Recognition of dynein light chain by a nanobody

The target is a dynein light chain from the fungal group leotiomyceta, a small subunit of the dynein motor complex. The site consists mainly of a helical face rich in acidic and amide side chains, together with a neighbouring strand and the residues leading into it.

Target sequence: MADKGSAEAPREAKLEAQIKSADMTDDMQQEVIEVAQEAMGRFTIEKDIAQQIKKTFDERKGPTWHCIVGRNFGSFVTHETKHFIYFYLGHCAILLFKTQ

Starting nanobody (VHH) sequence: EVQLLESGGGEVQPGGSLRLSCAASGFTIDNKSMHWYRQAPGKQREWVSTIWRDDSTSYASSVKGRFTISRDNAKNTLYLQMSSLRAEDTAVYYCAKLGKNKETNVWNLYWGQGTLVTVKP

In silico complex, binder last:
């Protein structure tokens, strides 16, 4: 029998996309997370996931975006204002930012 | 209050078809991205399909060509038409939306109780 929990609120997934650091509007953060979820659904190899995210954002928002996908890494980058996000999604850490 | 109520699951033979529904309330699905996920016994939840704000659609490679996501904005209802079903499609299916908890700065998927699809061997 299906769970009755939907009468109060939808079930909240524990930390599905945890923003660790962002200089980015909420609308764009949502788009990044949704694009990343799609990419992780299509690809299992981290570099392929990163490539899909970067290509999508280059196409939708204009070049030049850079994306890193891994499990545990440090980074320090210079980015265009309002075009930087670092977040966890599933088992991946994802960094996405734009440069001129 | 945001609510998502999935229905339409059941038992089906391999090669069969089912249409899942997700009735949304507390928000309008028009011009919003909406998603289907599934969780097989003993496995992690996995993304299945998205209908984007512009009604374009995306699918996981495992279901592409067999599943079709759609919505009826007048009924505020999301659908998943499943065909050519296989044993590996057996799972609880959830519709979902992304939302931000502004107090915690955490984006979460919100989904309903799910609907069970069983593809008999």
């Amino acid at each position: 029998m299906a769970d009755k929990g939907s009468a109060e609120a939808p079930r909240e997934a524990k930390l599905e996309a945890q923003i660790k650091s962002a200089d980015m509007t909420d609308d764009m953060q949502q788009e990044v997370i949704e694009v990343a979820q799609e990419a992780m659904g299509r690809f299992t190899i981290e570099k392929d996931i990163a490539q899909q995210i970067k290509k999508t954002f280059d196409e939708r928002k204009g070049p030049t975006w850079h994306c890193i996908v891994g499990r545990n890494f440090g980074s320090f980058v210079t980015h265009e204002t309002k075009h930087f996000i670092y977040f966890y999604l599933g088992h991946c850490a994802i960094l996405l930012f734009k440069t001129q | 209050e945001v609510q998502l109520l999935e229905s339409g699951g059941g038992e089906v033979q391999p090669g069969g078809s089912l249409r899942l529904s997700c009735a949304a309330s507390g928000f309008t699905i028009d011009n919003k991205s909406m998603h289907w996920y599934r969780q097989a016994p003993g496995k992690q939840r996995e993304w299945v399909s998205t209908i984007w704000r512009d009604d374009s659609t995306s699918y996981a490679s495992s279901v592409k060509g067999r599943f079709t996501i759609s919505r009826d904005n007048a009924k505020n209802t999301l659908y998943l038409q499943m065909s050519s079903l296989r044993a590996e499609d057996t799972a609880v299916y959830y519709c979902a939306k992304l939302g931000k908890n502004k107090e915690t700065n955490v984006w979460n998927l919100y989904w309903g109780q799910g609907t069970l699809v069983t593809v008999k061997p």

Residues are numbered sequentially along each chain, not by an antibody scheme. Each mutant is compared with its parent, the best design up to that point. All structures and binding effects are computed, and only experiment could confirm them.

Following replacement of Trp107 by Thr in CDR3, the nanobody is predicted to bind far more weakly. In the parent, the tryptophan lies against target Ile19, Asp26, Gln29, Gln30 and Ile33, hydrogen bonds to Gln29, and pairs its backbone with that of Ala17. The mutant yields no reliable model of the complex. Threonine is probably too small to span strand and helix as the indole ring does.

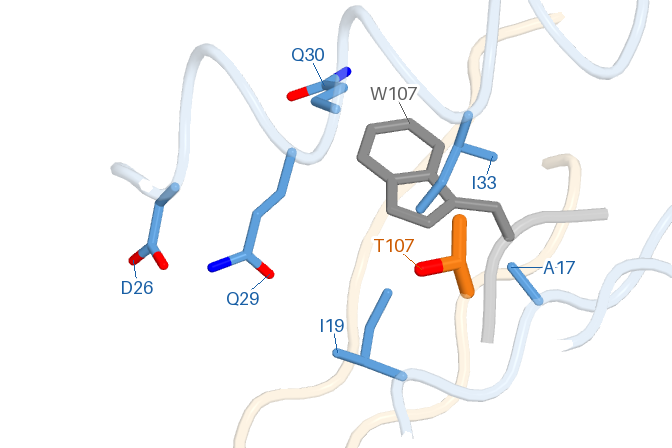
Trp107 to Thr, with the old side chain in gray, the new one in orange, and target Ala17, Ile19, Asp26, Gln29, Gln30 and Ile33 in blue. Throughout, dashed lines are the polar contacts of just the one model drawn; the text counts only contacts that most of the models share.

With Trp107 to Ser, the nanobody is expected to bind far less tightly. Again it cannot be placed on the target with any certainty. Serine can form hydrogen bonds, but like threonine it presumably cannot supply the broad surface that covers target Ile19 and Ile33. Trp107 stays.

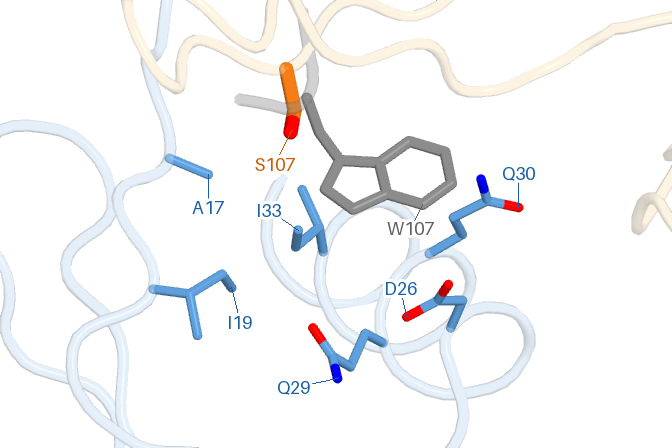
Trp107 to Ser, with target Ala17, Ile19, Asp26, Gln29, Gln30 and Ile33.

The mutant combining Ser58 to Thr and Asn108 to Arg is predicted to be far better able to bind. In CDR2, Thr58 keeps the serine's hydrogen bond and packing with target Glu38. Arg108 gives up the asparagine's hydrogen bonds to target Glu12 and the Leu15 backbone, and rests against Glu16. The nanobody shifts, bringing its framework Trp111 onto target Leu15. This new seating may account for the gain, although neither replacement can be credited alone. The mutant becomes the parent.

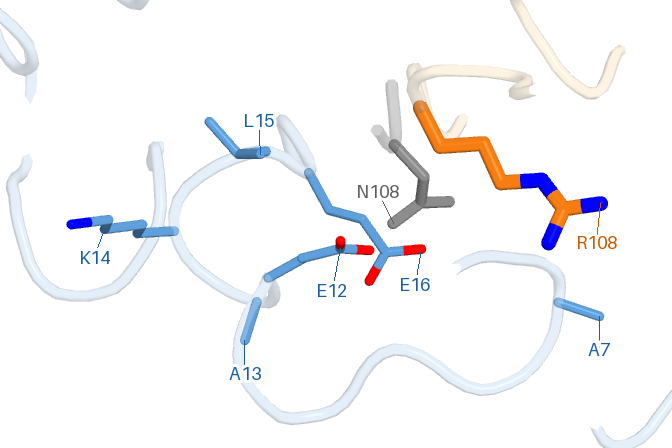
Asn108 to Arg, with target Ala7 and Glu12 through Glu16.

Val106 to Thr is computed to enhance affinity. Valine touches target Glu16, whereas threonine lies against Gln18, and the adjacent nanobody Asn105 gains a backbone hydrogen bond to target Gln18 and packing with Ile19. A polar side chain of similar shape seems to help CDR3 settle along the strand. Thr106 is carried forward.

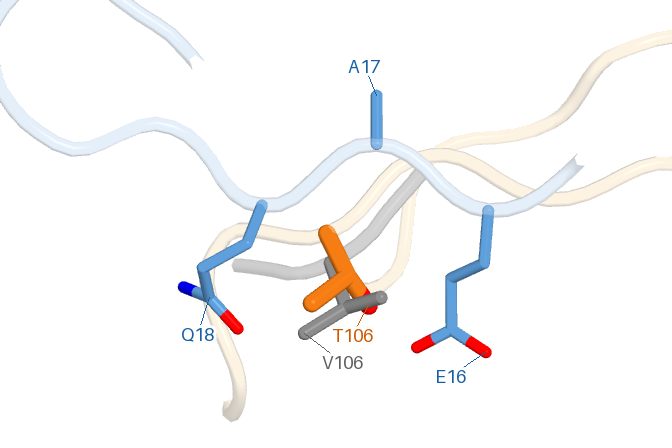
Val106 to Thr, with target Glu16, Ala17 and Gln18.

Following Thr104 to Lys, the nanobody is predicted to bind about as strongly as before. Either residue makes a backbone hydrogen bond with target Gln18, which may explain why the side chain matters little. Nanobody Leu109 gains contact with target Gln37 without clear benefit, and the parent is retained.

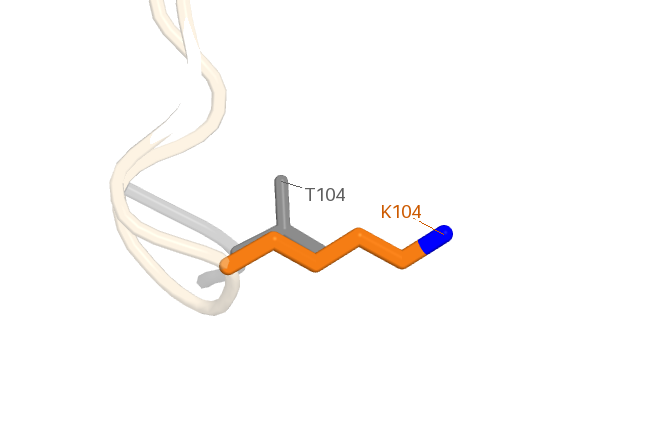
Thr104 to Lys, with no target residue near enough to be drawn.

With Arg53 to Pro, Lys102 to Tyr and Leu109 to Tyr, binding is expected to be far less tight. Proline forfeits the arginine's salt bridge to target Asp27. Tyr102 hydrogen bonds to target Asp26 where the lysine had no lasting contact, and position 109 moves from target Leu15 to Lys14. The nanobody shifts, and its Thr58 loses the hydrogen bond to target Glu38. The missing charge pair and the strain of a proline in CDR2 are plausible causes, but the replacements cannot be separated.

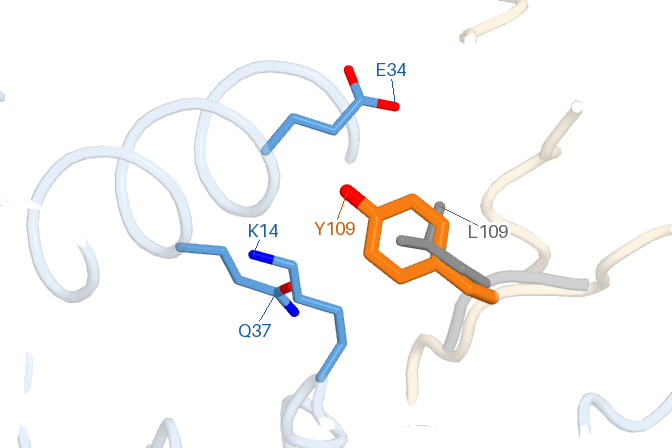
Leu109 to Tyr, with the parent overlaid on the new pose beside target Lys14, Glu34 and Gln37.

Trp52 to His is predicted to leave the nanobody far less able to bind. This CDR2 tryptophan covers target Glu34, Val35 and Arg60, while histidine only grazes Arg60. The nanobody moves, and its Tyr37 parts from target Leu15. A smaller, more polar aromatic ring apparently cannot fill this surface.

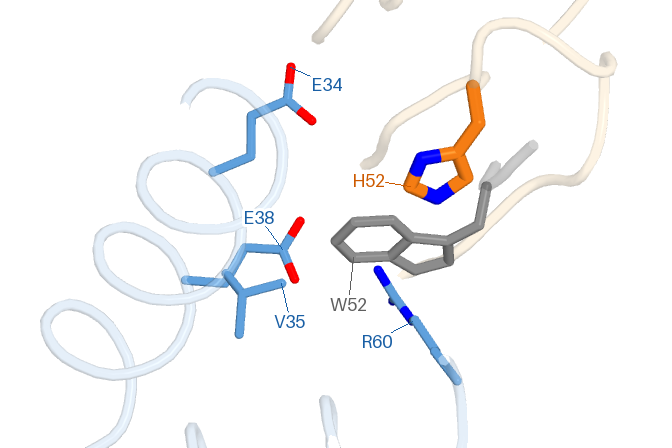
Trp52 to His, with target Glu34, Val35, Glu38 and Arg60.

The combination of Ser33 to Pro, Thr58 to Asp and Arg108 to Ala is computed to lower affinity greatly. Proline touches target Glu34 but lacks the serine's hydrogen bond to it. Asp58 loses the threonine's hold on target Glu38, perhaps through charge repulsion, while Ala108 still meets target Glu16. In the shifted complex, nanobody Arg53 gains a salt bridge to target Glu34, but nanobody His35 lets go of that glutamate. The new charge pair seems not to repay the lost hydrogen bonds.

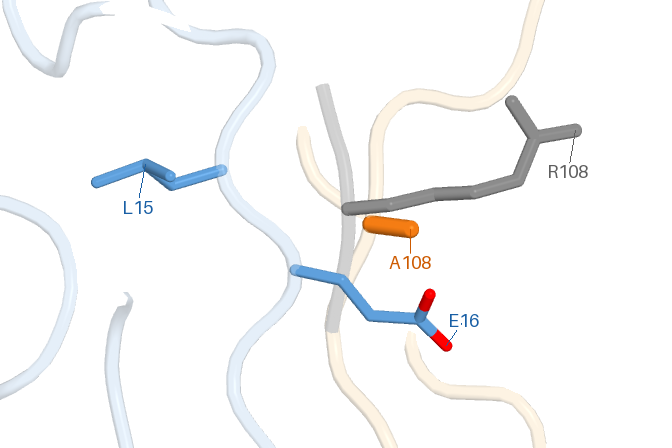
Arg108 to Ala, with target Leu15 and Glu16.

Following Ser33 to Asn, Leu98 to Tyr and Leu109 to Ile, predicted binding is far weaker. Asn33 loses the hydrogen bond to target Glu34 and scarcely reaches Gln30. Tyr98 hydrogen bonds to target Gln37 but gives up the leucine's contact with Ile33, and position 109 moves from target Leu15 to Gln37. Nanobody His35, Tyr37 and Trp47 also lose packing. The larger residues at 33 and 98 may push the nanobody out of register with the helix, though neither is tested alone.

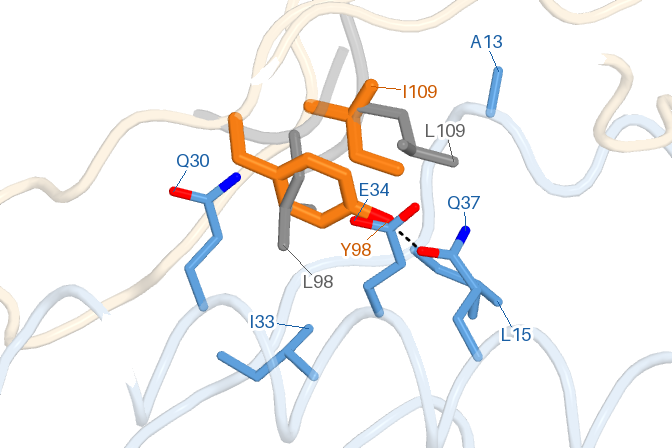
Leu98 to Tyr and Leu109 to Ile, with target Ala13, Leu15, Gln30, Ile33, Glu34 and Gln37.

With Asn31 to Gly and Thr106 to Ile, the nanobody is expected to bind less tightly. Its position 31 makes no persistent contact in either form. Ile106 turns from target Gln18 to Glu16, the residue valine touched, and nanobody Thr104 and Asn105 lose their backbone hydrogen bonds with target Gln18 and Ile19. This fits a preference for threonine over a nonpolar residue at 106, although added flexibility from glycine may contribute.

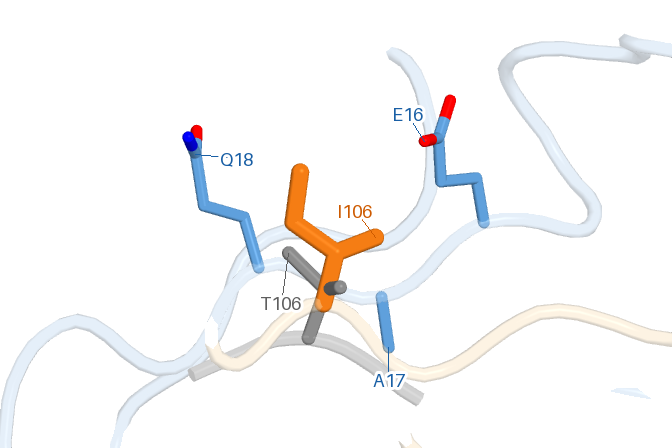
Thr106 to Ile, with target Glu16, Ala17 and Gln18.

The mutant carrying Thr104 to Lys, Arg108 to Asn and Leu109 to Tyr is modelled as better able to bind. Lys104 keeps the backbone hydrogen bond with target Gln18. Asn108 adds a hydrogen bond to target Glu16, against which arginine only rested, and Tyr109 lies on target Gln37 rather than Leu15. Since Lys104 alone changes little, the gain probably involves position 108, position 109 or both. Arginine is evidently dispensable at 108, and Tyr109, earlier part of an unfavorable combination, is acceptable here. This mutant becomes the parent.

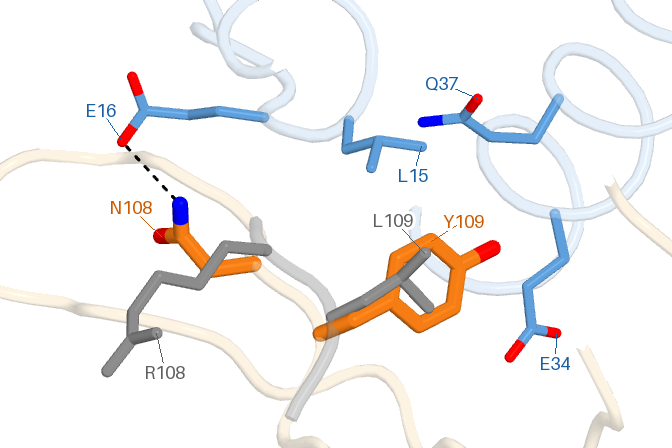
Arg108 to Asn and Leu109 to Tyr, with target Leu15, Glu16, Glu34 and Gln37.

Arg53 to Ile together with Asn108 to Gly is computed to lower affinity sharply. The salt bridge to target Asp27 gives way to glancing contact with Asp27 and Glu31, and glycine loses the asparagine's hydrogen bond to target Glu16. The nanobody shifts, and its His35, Trp47 and Trp52 lose some packing. Each replacement removes a partner for a target carboxylate, so either could be responsible.

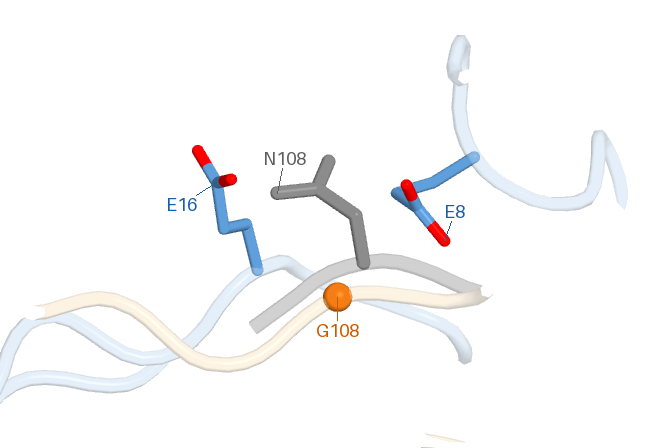
Asn108 to Gly, with the parent overlaid on the new pose beside target Glu8 and Glu16.

Following Trp52 to Asp, the nanobody is predicted to bind far more weakly. In this parent the indole lies across target Glu34, Val35, Glu38 and Arg60, whereas aspartate finds no stable partner. Nanobody Ser33 and His35 also lose their hydrogen bonds to target Glu34 as the complex rearranges. Lost bulk is probably compounded by a negative charge facing an acidic helix.

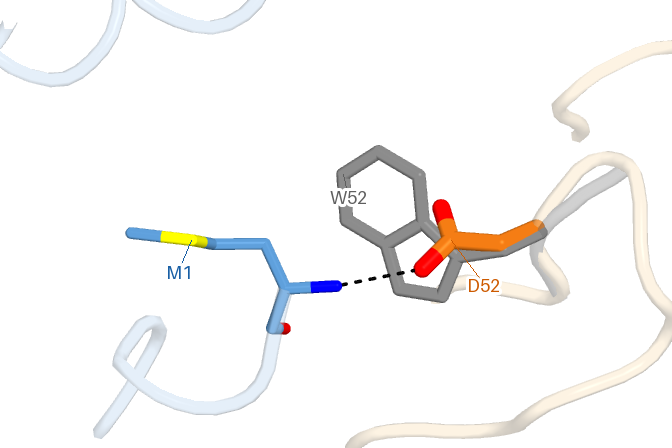
Trp52 to Asp, with the parent overlaid on the new pose and target Met1 drawn.

With Trp52 to Glu and Arg53 to Tyr, binding is expected to be far less tight. In place of the indole's packing, Glu52 sets a like charge near target Glu34. Tyr53 trades the salt bridge to target Asp27 for a hydrogen bond and packing with Glu31. The nanobody shifts, and its Trp47 and Thr58 lose contacts with target Glu38. Losing the tryptophan might alone explain the result, so the tyrosine's effect is uncertain.

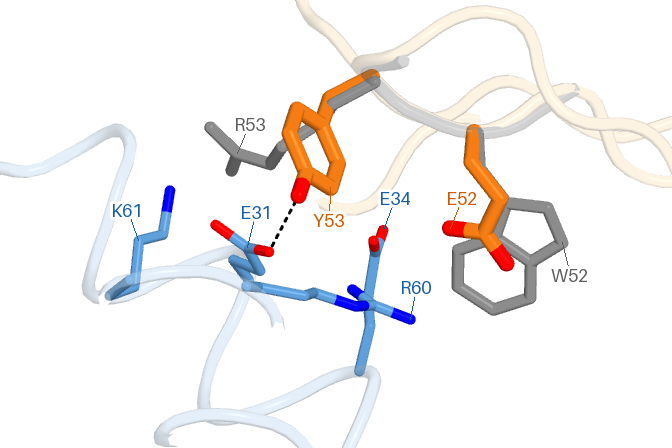
Trp52 to Glu and Arg53 to Tyr, with the parent overlaid on the new pose beside target Glu31, Glu34, Arg60 and Lys61.

Thr50 to Asn is predicted to leave the nanobody about as able to bind as its parent. Both residues hydrogen bond to target Glu38, suggesting that a hydroxyl or an amide serves at this CDR2 position. Thr50 is retained.

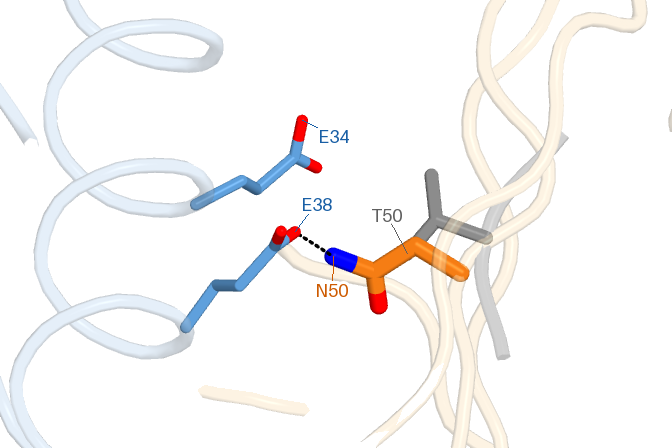
Thr50 to Asn, with target Glu34 and Glu38.

Leu98 to Thr is computed to lower affinity. Leucine fits against target Gln30, Ile33 and Glu34. Threonine adds hydrogen bonds to Gln30 and Glu34 but no longer reaches Ile33. The nonpolar contact appears to be worth more, perhaps because polar groups must give up bonds to water before pairing with each other.

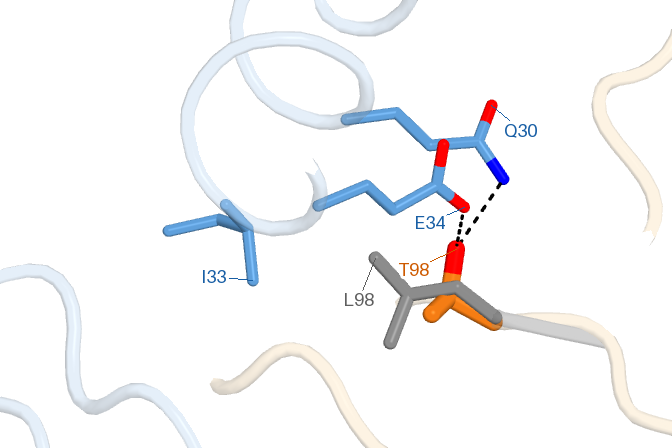
Leu98 to Thr, with target Gln30, Ile33 and Glu34.

Following Trp52 to Gln, predicted binding is far weaker. The indole's broad contact shrinks to a slight touch on target Arg60, the nanobody moves, and its Thr58 loses the hydrogen bond to target Glu38. Because glutamine is neutral, repulsion cannot explain every loss at position 52. The likely common cause is removal of the large ring system.

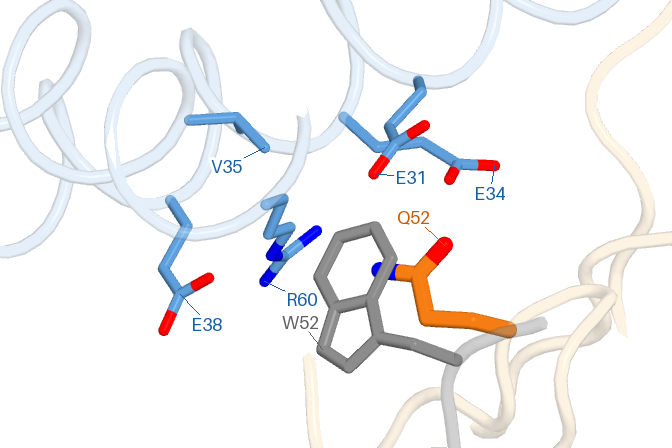
Trp52 to Gln, with target Glu31, Glu34, Val35, Glu38 and Arg60.

The best design overall differs from the start by Ser58 to Thr, Thr104 to Lys, Val106 to Thr and Leu109 to Tyr, with position 108 back at asparagine. It is predicted to bind far more strongly than the starting nanobody, and its interface is modelled with confidence.

Final nanobody sequence: EVQLLESGGGEVQPGGSLRLSCAASGFTIDNKSMHWYRQAPGKQREWVSTIWRDDSTTYASSVKGRFTISRDNAKNTLYLQMSSLRAEDTAVYYCAKLGKNKEKNTWNYYWGQGTLVTVKP

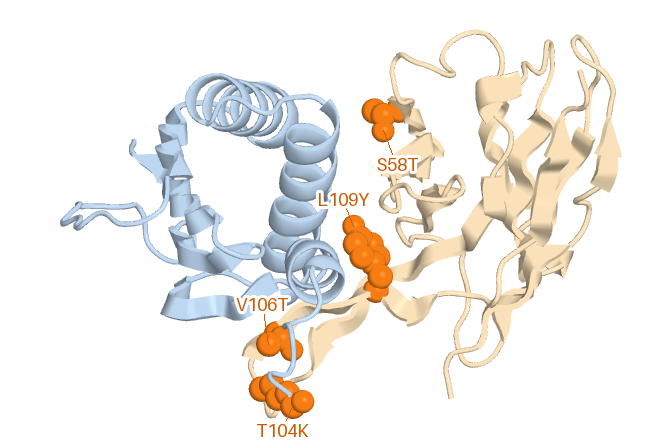
The whole final complex, with the target in pale blue, the nanobody in pale orange, and side chains that differ from the start as orange spheres.

The predictions favor a binder anchored by tryptophans: Trp107 between the target's strand and helix, and Trp52 across target Glu34, Val35, Glu38 and Arg60. Nanobody Leu98 adds nonpolar packing against target Ile33. Around this core, the target's carboxylates are best met by positive charges or hydrogen bond donors. Nanobody Arg53 and Lys100 pair with target Asp27 and Asp26 respectively, Ser33 and His35 with target Glu34, Thr50 and Thr58 with target Glu38, and Asn108 with target Glu16, although His35 and Lys100 are never varied. Threonine is preferred at 106, where it appears to help the CDR3 backbone bond to the strand, while position 104 accepts threonine or lysine and position 50 threonine or asparagine.

The predictions argue against smaller residues at either tryptophan, and against trading the packing of Leu98 for hydrogen bonds. Less directly, since other changes accompany them, they also disfavor acidic side chains facing the helix, loss of Arg53, and proline or asparagine in place of Ser33.